Interviewer: The target is restriction endonuclease subunit S from Staphylococcus, possibly just one domain of it.

Target sequence: MEFKKYLLSEISDYKTGRLNSNAAIENGKYKFFTCAPNPLTINSYSYDDDVILLAGNNANGIFHINRFNGKFDAYQRTYIIKPKFDVIDIDYLYYYLKFKLNFLRSQSIEVG

Starting minibinder, 82 residues: MKIEVEEEDDGSFVYRAEDLIIVVFRNDDGTLAVEVYDKNGEFLALLVATSDGSKITKLTKKPVSSRTLRIVRAVLKEYLKQ

Predicted starting complex, target first:
Amino acid sequence: MEFKKYLLSEISDYKTGRLNSNAAIENGKYKFFTCAPNPLTINSYSYDDDVILLAGNNANGIFHINRFNGKFDAYQRTYIIKPKFDVIDIDYLYYYLKFKLNFLRSQSIEVG
Amino acid sequence: MKIEVEEEDDGSFVYRAEDLIIVVFRNDDGTLAVEVYDKNGEFLALLVATSDGSKITKLTKKPVSSRTLRIVRAVLKEYLKQ
Repeated sequence: MEFKKYLLSEISDYKTGRLNSNAAIENGKYKFFTCAPNPLTINSYSYDDDVILLAGNNANGIFHINRFNGKFDAYQRTYIIKPKFDVIDIDYLYYYLKFKLNFLRSQSIEVG
Repeated sequence: MKIEVEEEDDGSFVYRAEDLIIVVFRNDDGTLAVEVYDKNGEFLALLVATSDGSKITKLTKKPVSSRTLRIVRAVLKEYLKQ
């Protein structure tokens, strides 16, 4: 059974942000999602979308997941995730991923 | 101090030093993103260093102890030997 290996890629599309970590601006207008559990801020945005943001480190198996709809930007090591299919509710996908991350600590969610 | 390192697929380097996990990732402008986690993997700080490691700026608000900065500087020194 190979279901585990391809679970994330089978139900979601994902990409990373494009900004350097030091792009953050204190008291900025928009959210800037990084490896920190809560977003930083920034004065520009590259995305205006309904998404899930996932960041963390494979080495420790702990990931931070955020649910957001609006204008934002993201760090190069932050994943921007959407459902692959219209029938998949994004809130359902969000809670599914939160549950699976706790279950798959030793396994990478990041597809290389 | 004993410092272990592993390179990740995205070009980041994960260091294990004392009770810290420290991730170093080179930004496009040559500065170094430094992500600091405790031994349990809990986020402690996001720092940025100059390309030569000489200046470190904290991007997140939570205080960072002098001990943690000493370990970060040792990790950066190890990173820059590459």

What is the site like?

Designer: It is mostly loops. The target offers polar side chains at N20 to N22, N57 and Y75 to R77, and small nonpolar surfaces at C35 to P37 and A59. The binder meets them with its strands and loops. All structures and binding effects here are inferred by computation, not observed. Each design is compared with the template, the best one so far.

Interviewer: What do the binder swaps D9Q and N27D do?

Designer: They are expected to enhance affinity, and both enter the template. On strand 3, D27 keeps the asparagine's contacts with target N20 and S21 and adds hydrogen bonds to Y75 and Q76, while binder E35 loses its bond to Y75. Loop position 9 has no stable contact either way, so D27, a good hydrogen-bond acceptor, may matter more, though neither swap is isolated.

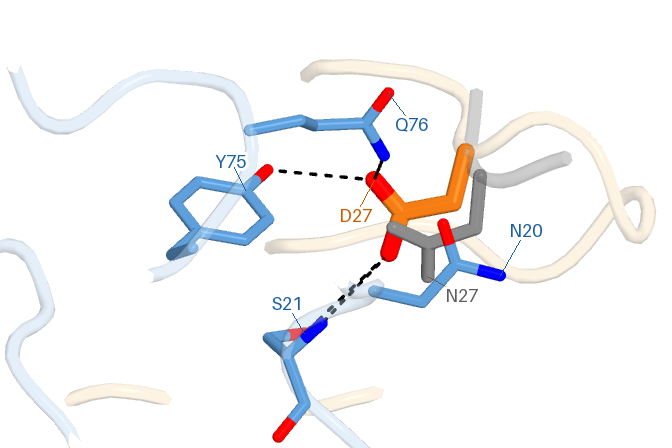
N27D with target N20, S21, Y75 and Q76 (old side chain gray, new orange, target blue). Dashes in these pictures mark polar contacts in a single prediction; the text counts only contacts that most of the models share.

Interviewer: And A33N with A74E?

Designer: That is predicted to be very harmful. A33, on strand 4, only grazes target S21 and Y75. Asparagine engages both, but binder D27 loses its hydrogen bonds to them, suggesting competition. Helix position 74 stays off the interface.

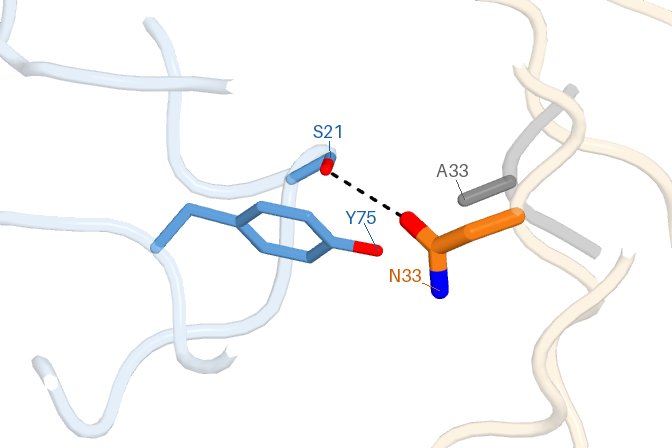
A33N beside target S21 and Y75.

Interviewer: What about F25I and Y37R?

Designer: They are expected to reduce affinity sharply, and no reliable complex emerges. Binder F25, on strand 3, lies against target Q76 and R77, and binder Y37, on strand 4, against I62. Their flat rings may be hard to replace.

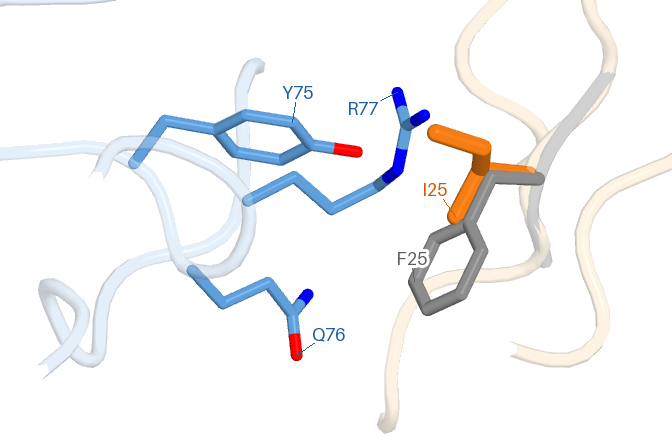
F25I overlaid on the earlier pose, with target Y75, Q76 and R77.

Interviewer: E8I with D27I?

Designer: The pair is predicted to be very harmful, leaving the binder's placement uncertain. E8, on strand 1, merely brushes target N57. Isoleucine at 27 cannot make aspartate's hydrogen bonds to target S21, Y75 and Q76, a plausible cost.

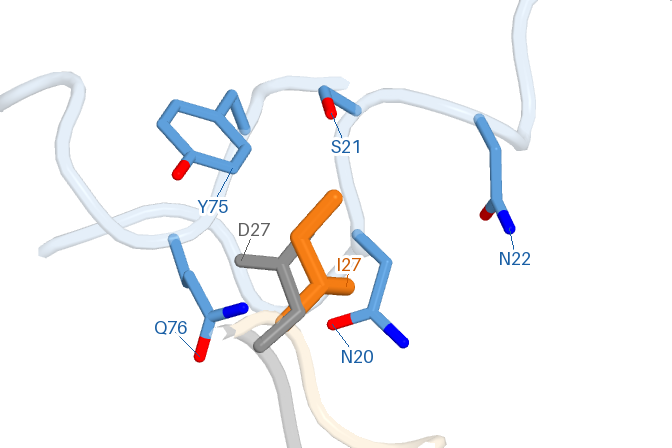
D27I on the earlier pose, with target N20 to N22, Y75 and Q76.

Interviewer: How do E35D and F43M fare?

Designer: They are predicted to be helpful and are carried forward. On strand 4, the shorter D35 trades contact with target C35 and a salt bridge to R77 for a hydrogen bond to N57. Loop residue M43 keeps target A36 and P37 but loses C35, while binder V23 gains contact with N57. A better fit around N57 may outweigh the losses.

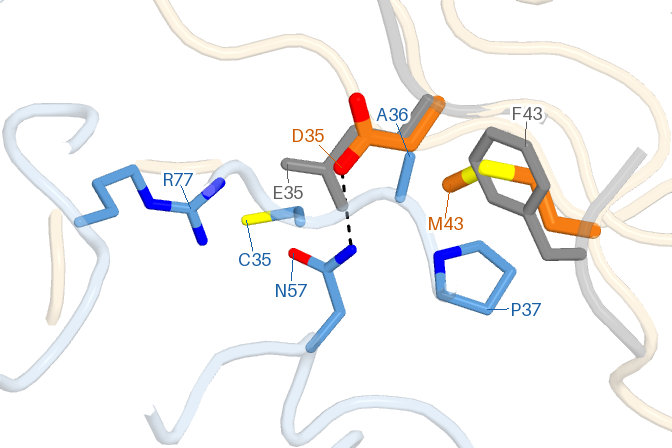
F43M and E35D with target C35 to P37, N57 and R77.

Interviewer: A33S and L59F?

Designer: These are expected to reduce affinity greatly. Binder A33 lies near target S21 and Y75, and loop residue L59 rests on target S21 and L40. Both replacements are larger, but without a dependable pose, crowding is only a guess.

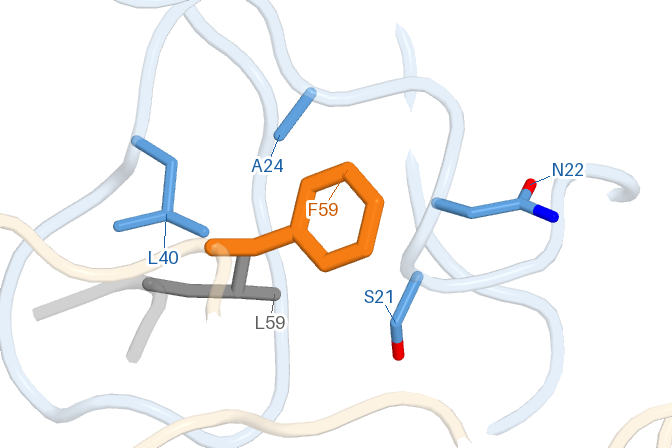
L59F with target S21, N22, A24 and L40.

Interviewer: What follows from F25Q and G41I?

Designer: The design is predicted to be very harmful. Q25 keeps target R77 but loses Q76, and loop residue I41 settles against target I62. R77's salt bridge moves from binder D10 to D27, and binder V14 leaves target A59, suggesting an unfavorable shift.

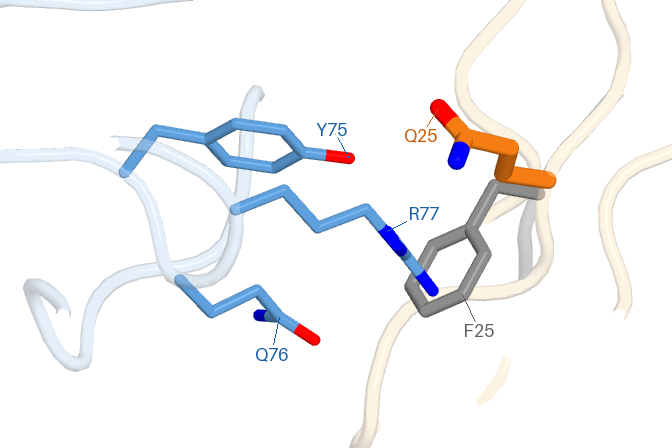
F25Q beside target Y75, Q76 and R77.

Interviewer: And F25M with D29E?

Designer: They are expected to reduce affinity steeply, with no clear binding mode. Methionine lacks the ring that covers target Q76 and R77. Glutamate may overreach where the binder's loop residue D29 touches target N20 and hydrogen-bonds to N22.

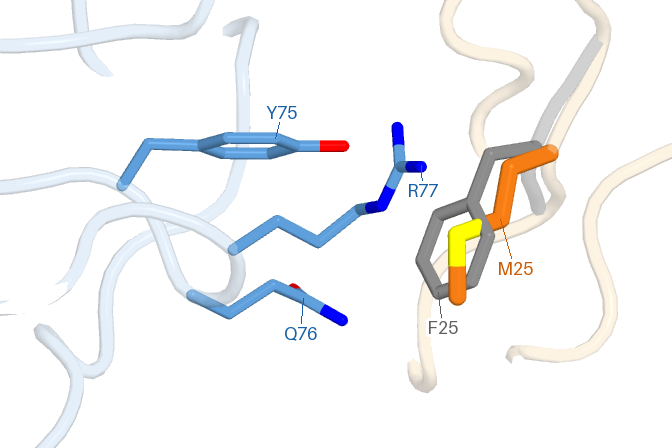
F25M on the earlier pose, with target Y75, Q76 and R77.

Interviewer: Y37Q and L59Q?

Designer: This pair is predicted to be very harmful, and the complex is unresolved. Binder Y37 bonds to target N57 and leans on I62, while binder L59 meets S21 and L40. Glutamines may supply too little nonpolar surface.

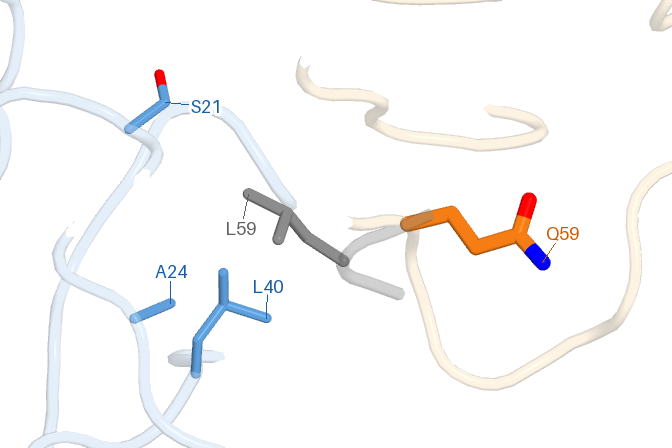
L59Q on the earlier pose, with target S21, A24 and L40.

Interviewer: What about L59K and K61E?

Designer: They are expected to enhance affinity, giving a new template. K59 leaves target S21 and L40 to hydrogen-bond with the backbone of N22 and A24, whose carbonyls probably suit its amine. Binder V48 gains contact with N22, though binder D27 and T31 lose bonds to S21 and N22, respectively. Position 61 gives up a faint contact with target N27.

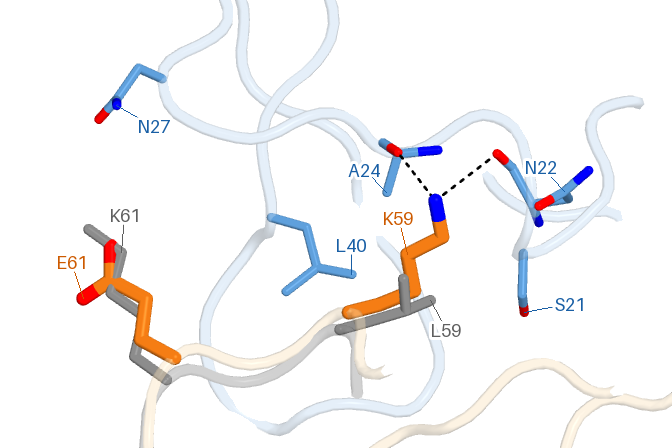
L59K and K61E with target S21, N22, A24, N27 and L40.

Interviewer: F25Q with G41D?

Designer: That is predicted to be very harmful. Q25 still touches target R77, and D41 reaches target I62. R77 again switches from binder D10 to D27, which casts suspicion on the shared swap, F25Q.

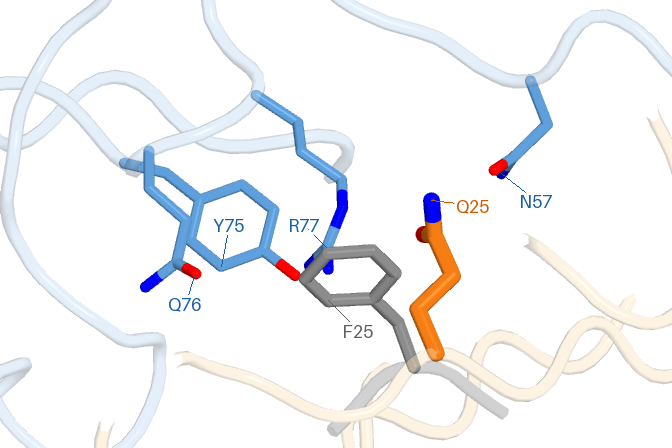
F25Q with target N57 and Y75 to R77.

Interviewer: V23D and K59L?

Designer: They are expected to reduce affinity. On strand 3, D23 adds a hydrogen bond to target N57 and a salt bridge to R77. L59 returns to target S21 and L40, forfeiting lysine's backbone bonds. That loss, or the cost of burying a charge at 23, may exceed the gains.

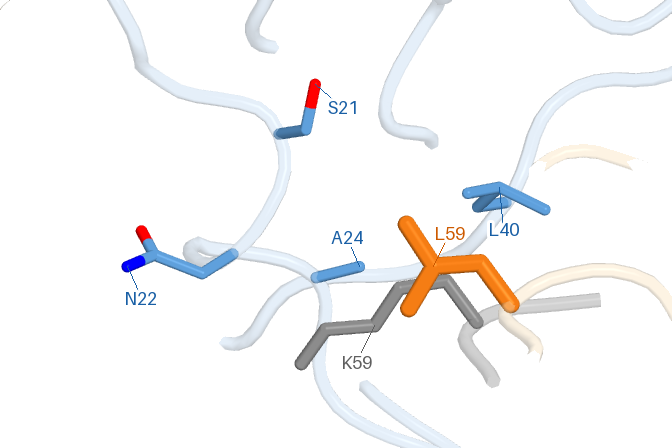
K59L with target S21, N22, A24 and L40.

Interviewer: How about D10E and V23T?

Designer: Though conservative, they are predicted to be very harmful. Loop position 10 loses its salt bridge to target R77. T23 hydrogen-bonds to target N57, but binder D35 stops doing so, so the hydroxyl may simply displace an existing partner.

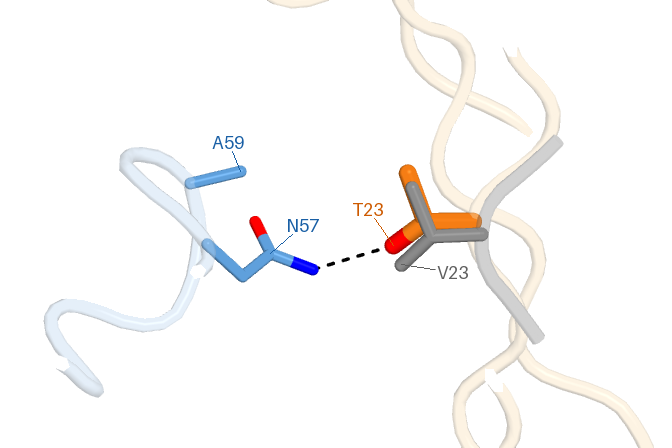
V23T beside target N57 and A59.

Interviewer: D27E and G41Y?

Designer: These are expected to reduce affinity greatly, with no trustworthy pose. Glutamate may be too long for D27's place among target N20, S21, Y75 and Q76, and tyrosine could crowd target I62.

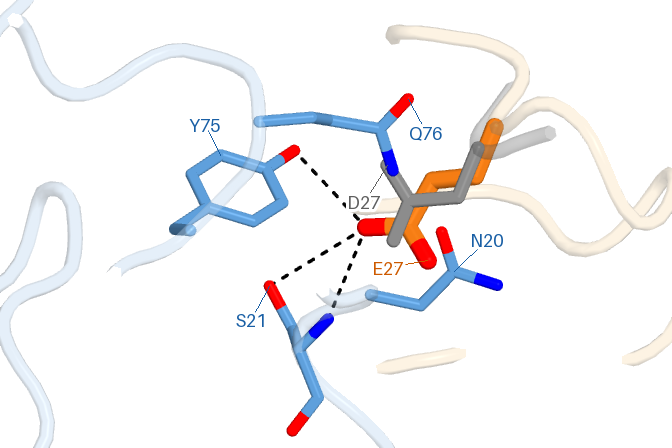
D27E with target N20, S21, Y75 and Q76.

Interviewer: D27Y with K59I?

Designer: The combination is predicted to be very harmful, and the binder finds no convincing position. Tyrosine is probably too bulky for D27's niche, while isoleucine cannot reproduce lysine's bonds to target N22 and A24.

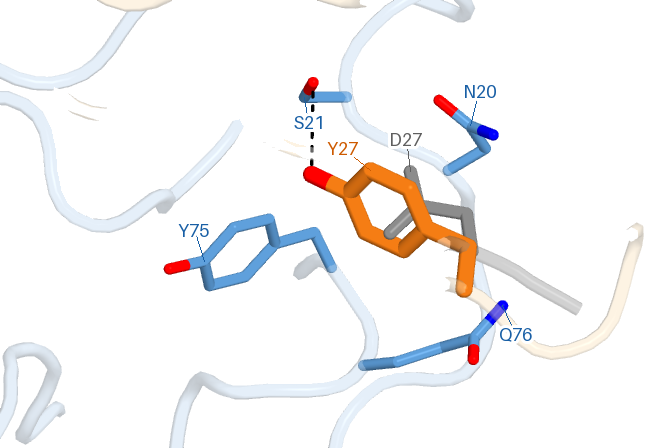
D27Y with target N20, S21, Y75 and Q76.

Interviewer: R16K and D35H?

Designer: They are expected to reduce affinity sharply, leaving the arrangement uncertain. R16, on strand 2, only skims target A59 and N60. The larger histidine may disrupt D35's hydrogen bond to target N57.

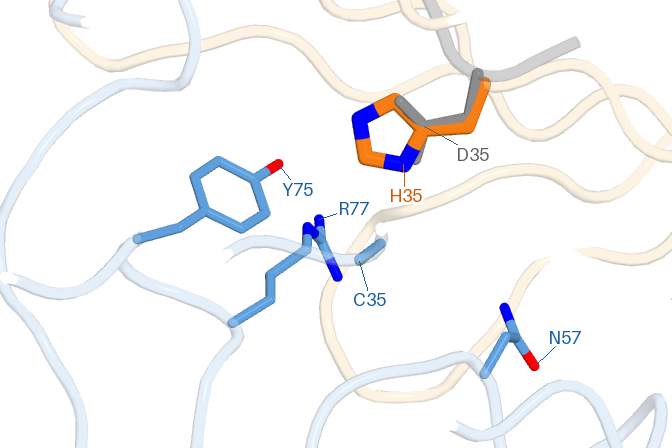
D35H with target C35, N57, Y75 and R77.

Interviewer: And D27E with A33V?

Designer: This is predicted to be very harmful, with no reliable complex. Both swaps add bulk near target S21 and Y75, where binder D27 makes its hydrogen bonds and room may be scarce.

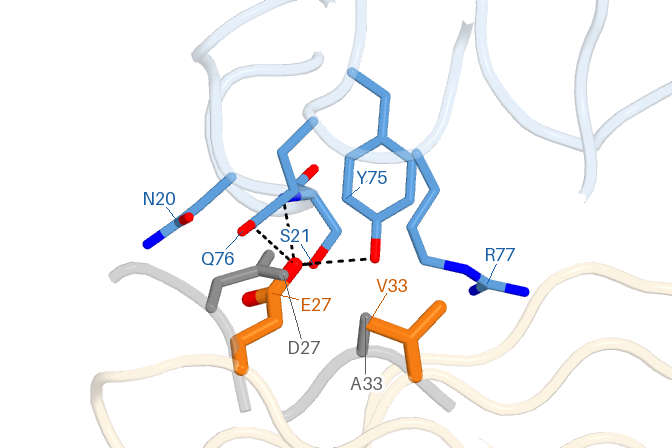
D27E and A33V with target N20, S21 and Y75 to R77.

Interviewer: Which design is best overall?

Designer: The one carrying D9Q, N27D, E35D, F43M, L59K and K61E. Together these are expected to enhance affinity greatly over the start, and the interface is predicted with confidence.

Final sequence: MKIEVEEEQDGSFVYRAEDLIIVVFRDDDGTLAVDVYDKNGEMLALLVATSDGSKITKKTEKPVSSRTLRIVRAVLKEYLKQ

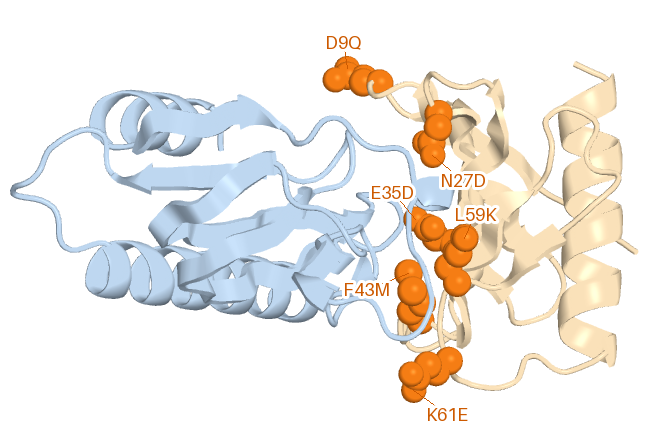
The final complex, target pale blue and binder pale orange, with changed side chains as orange spheres.

Interviewer: So what does this target want from a binder?

Designer: The predictions favor short acids: D27 among target N20, S21, Y75 and Q76, D35 at target N57, and D10 at target R77. They also favor lysine at 59, reaching the target backbone at N22 and A24.

For packing, they prefer aromatic F25 against target R77 and Y37 at target N57 and I62. Nonpolar binder residues V14, V23, M43 and L46 cover target A59, N57, A36 and P37, and position 33 stays small.

They argue against enlarging 27 or 33, removing the rings at 25 and 37, and adding polar groups that compete for existing partners. Since the swaps come in pairs, each preference at a single position remains an inference.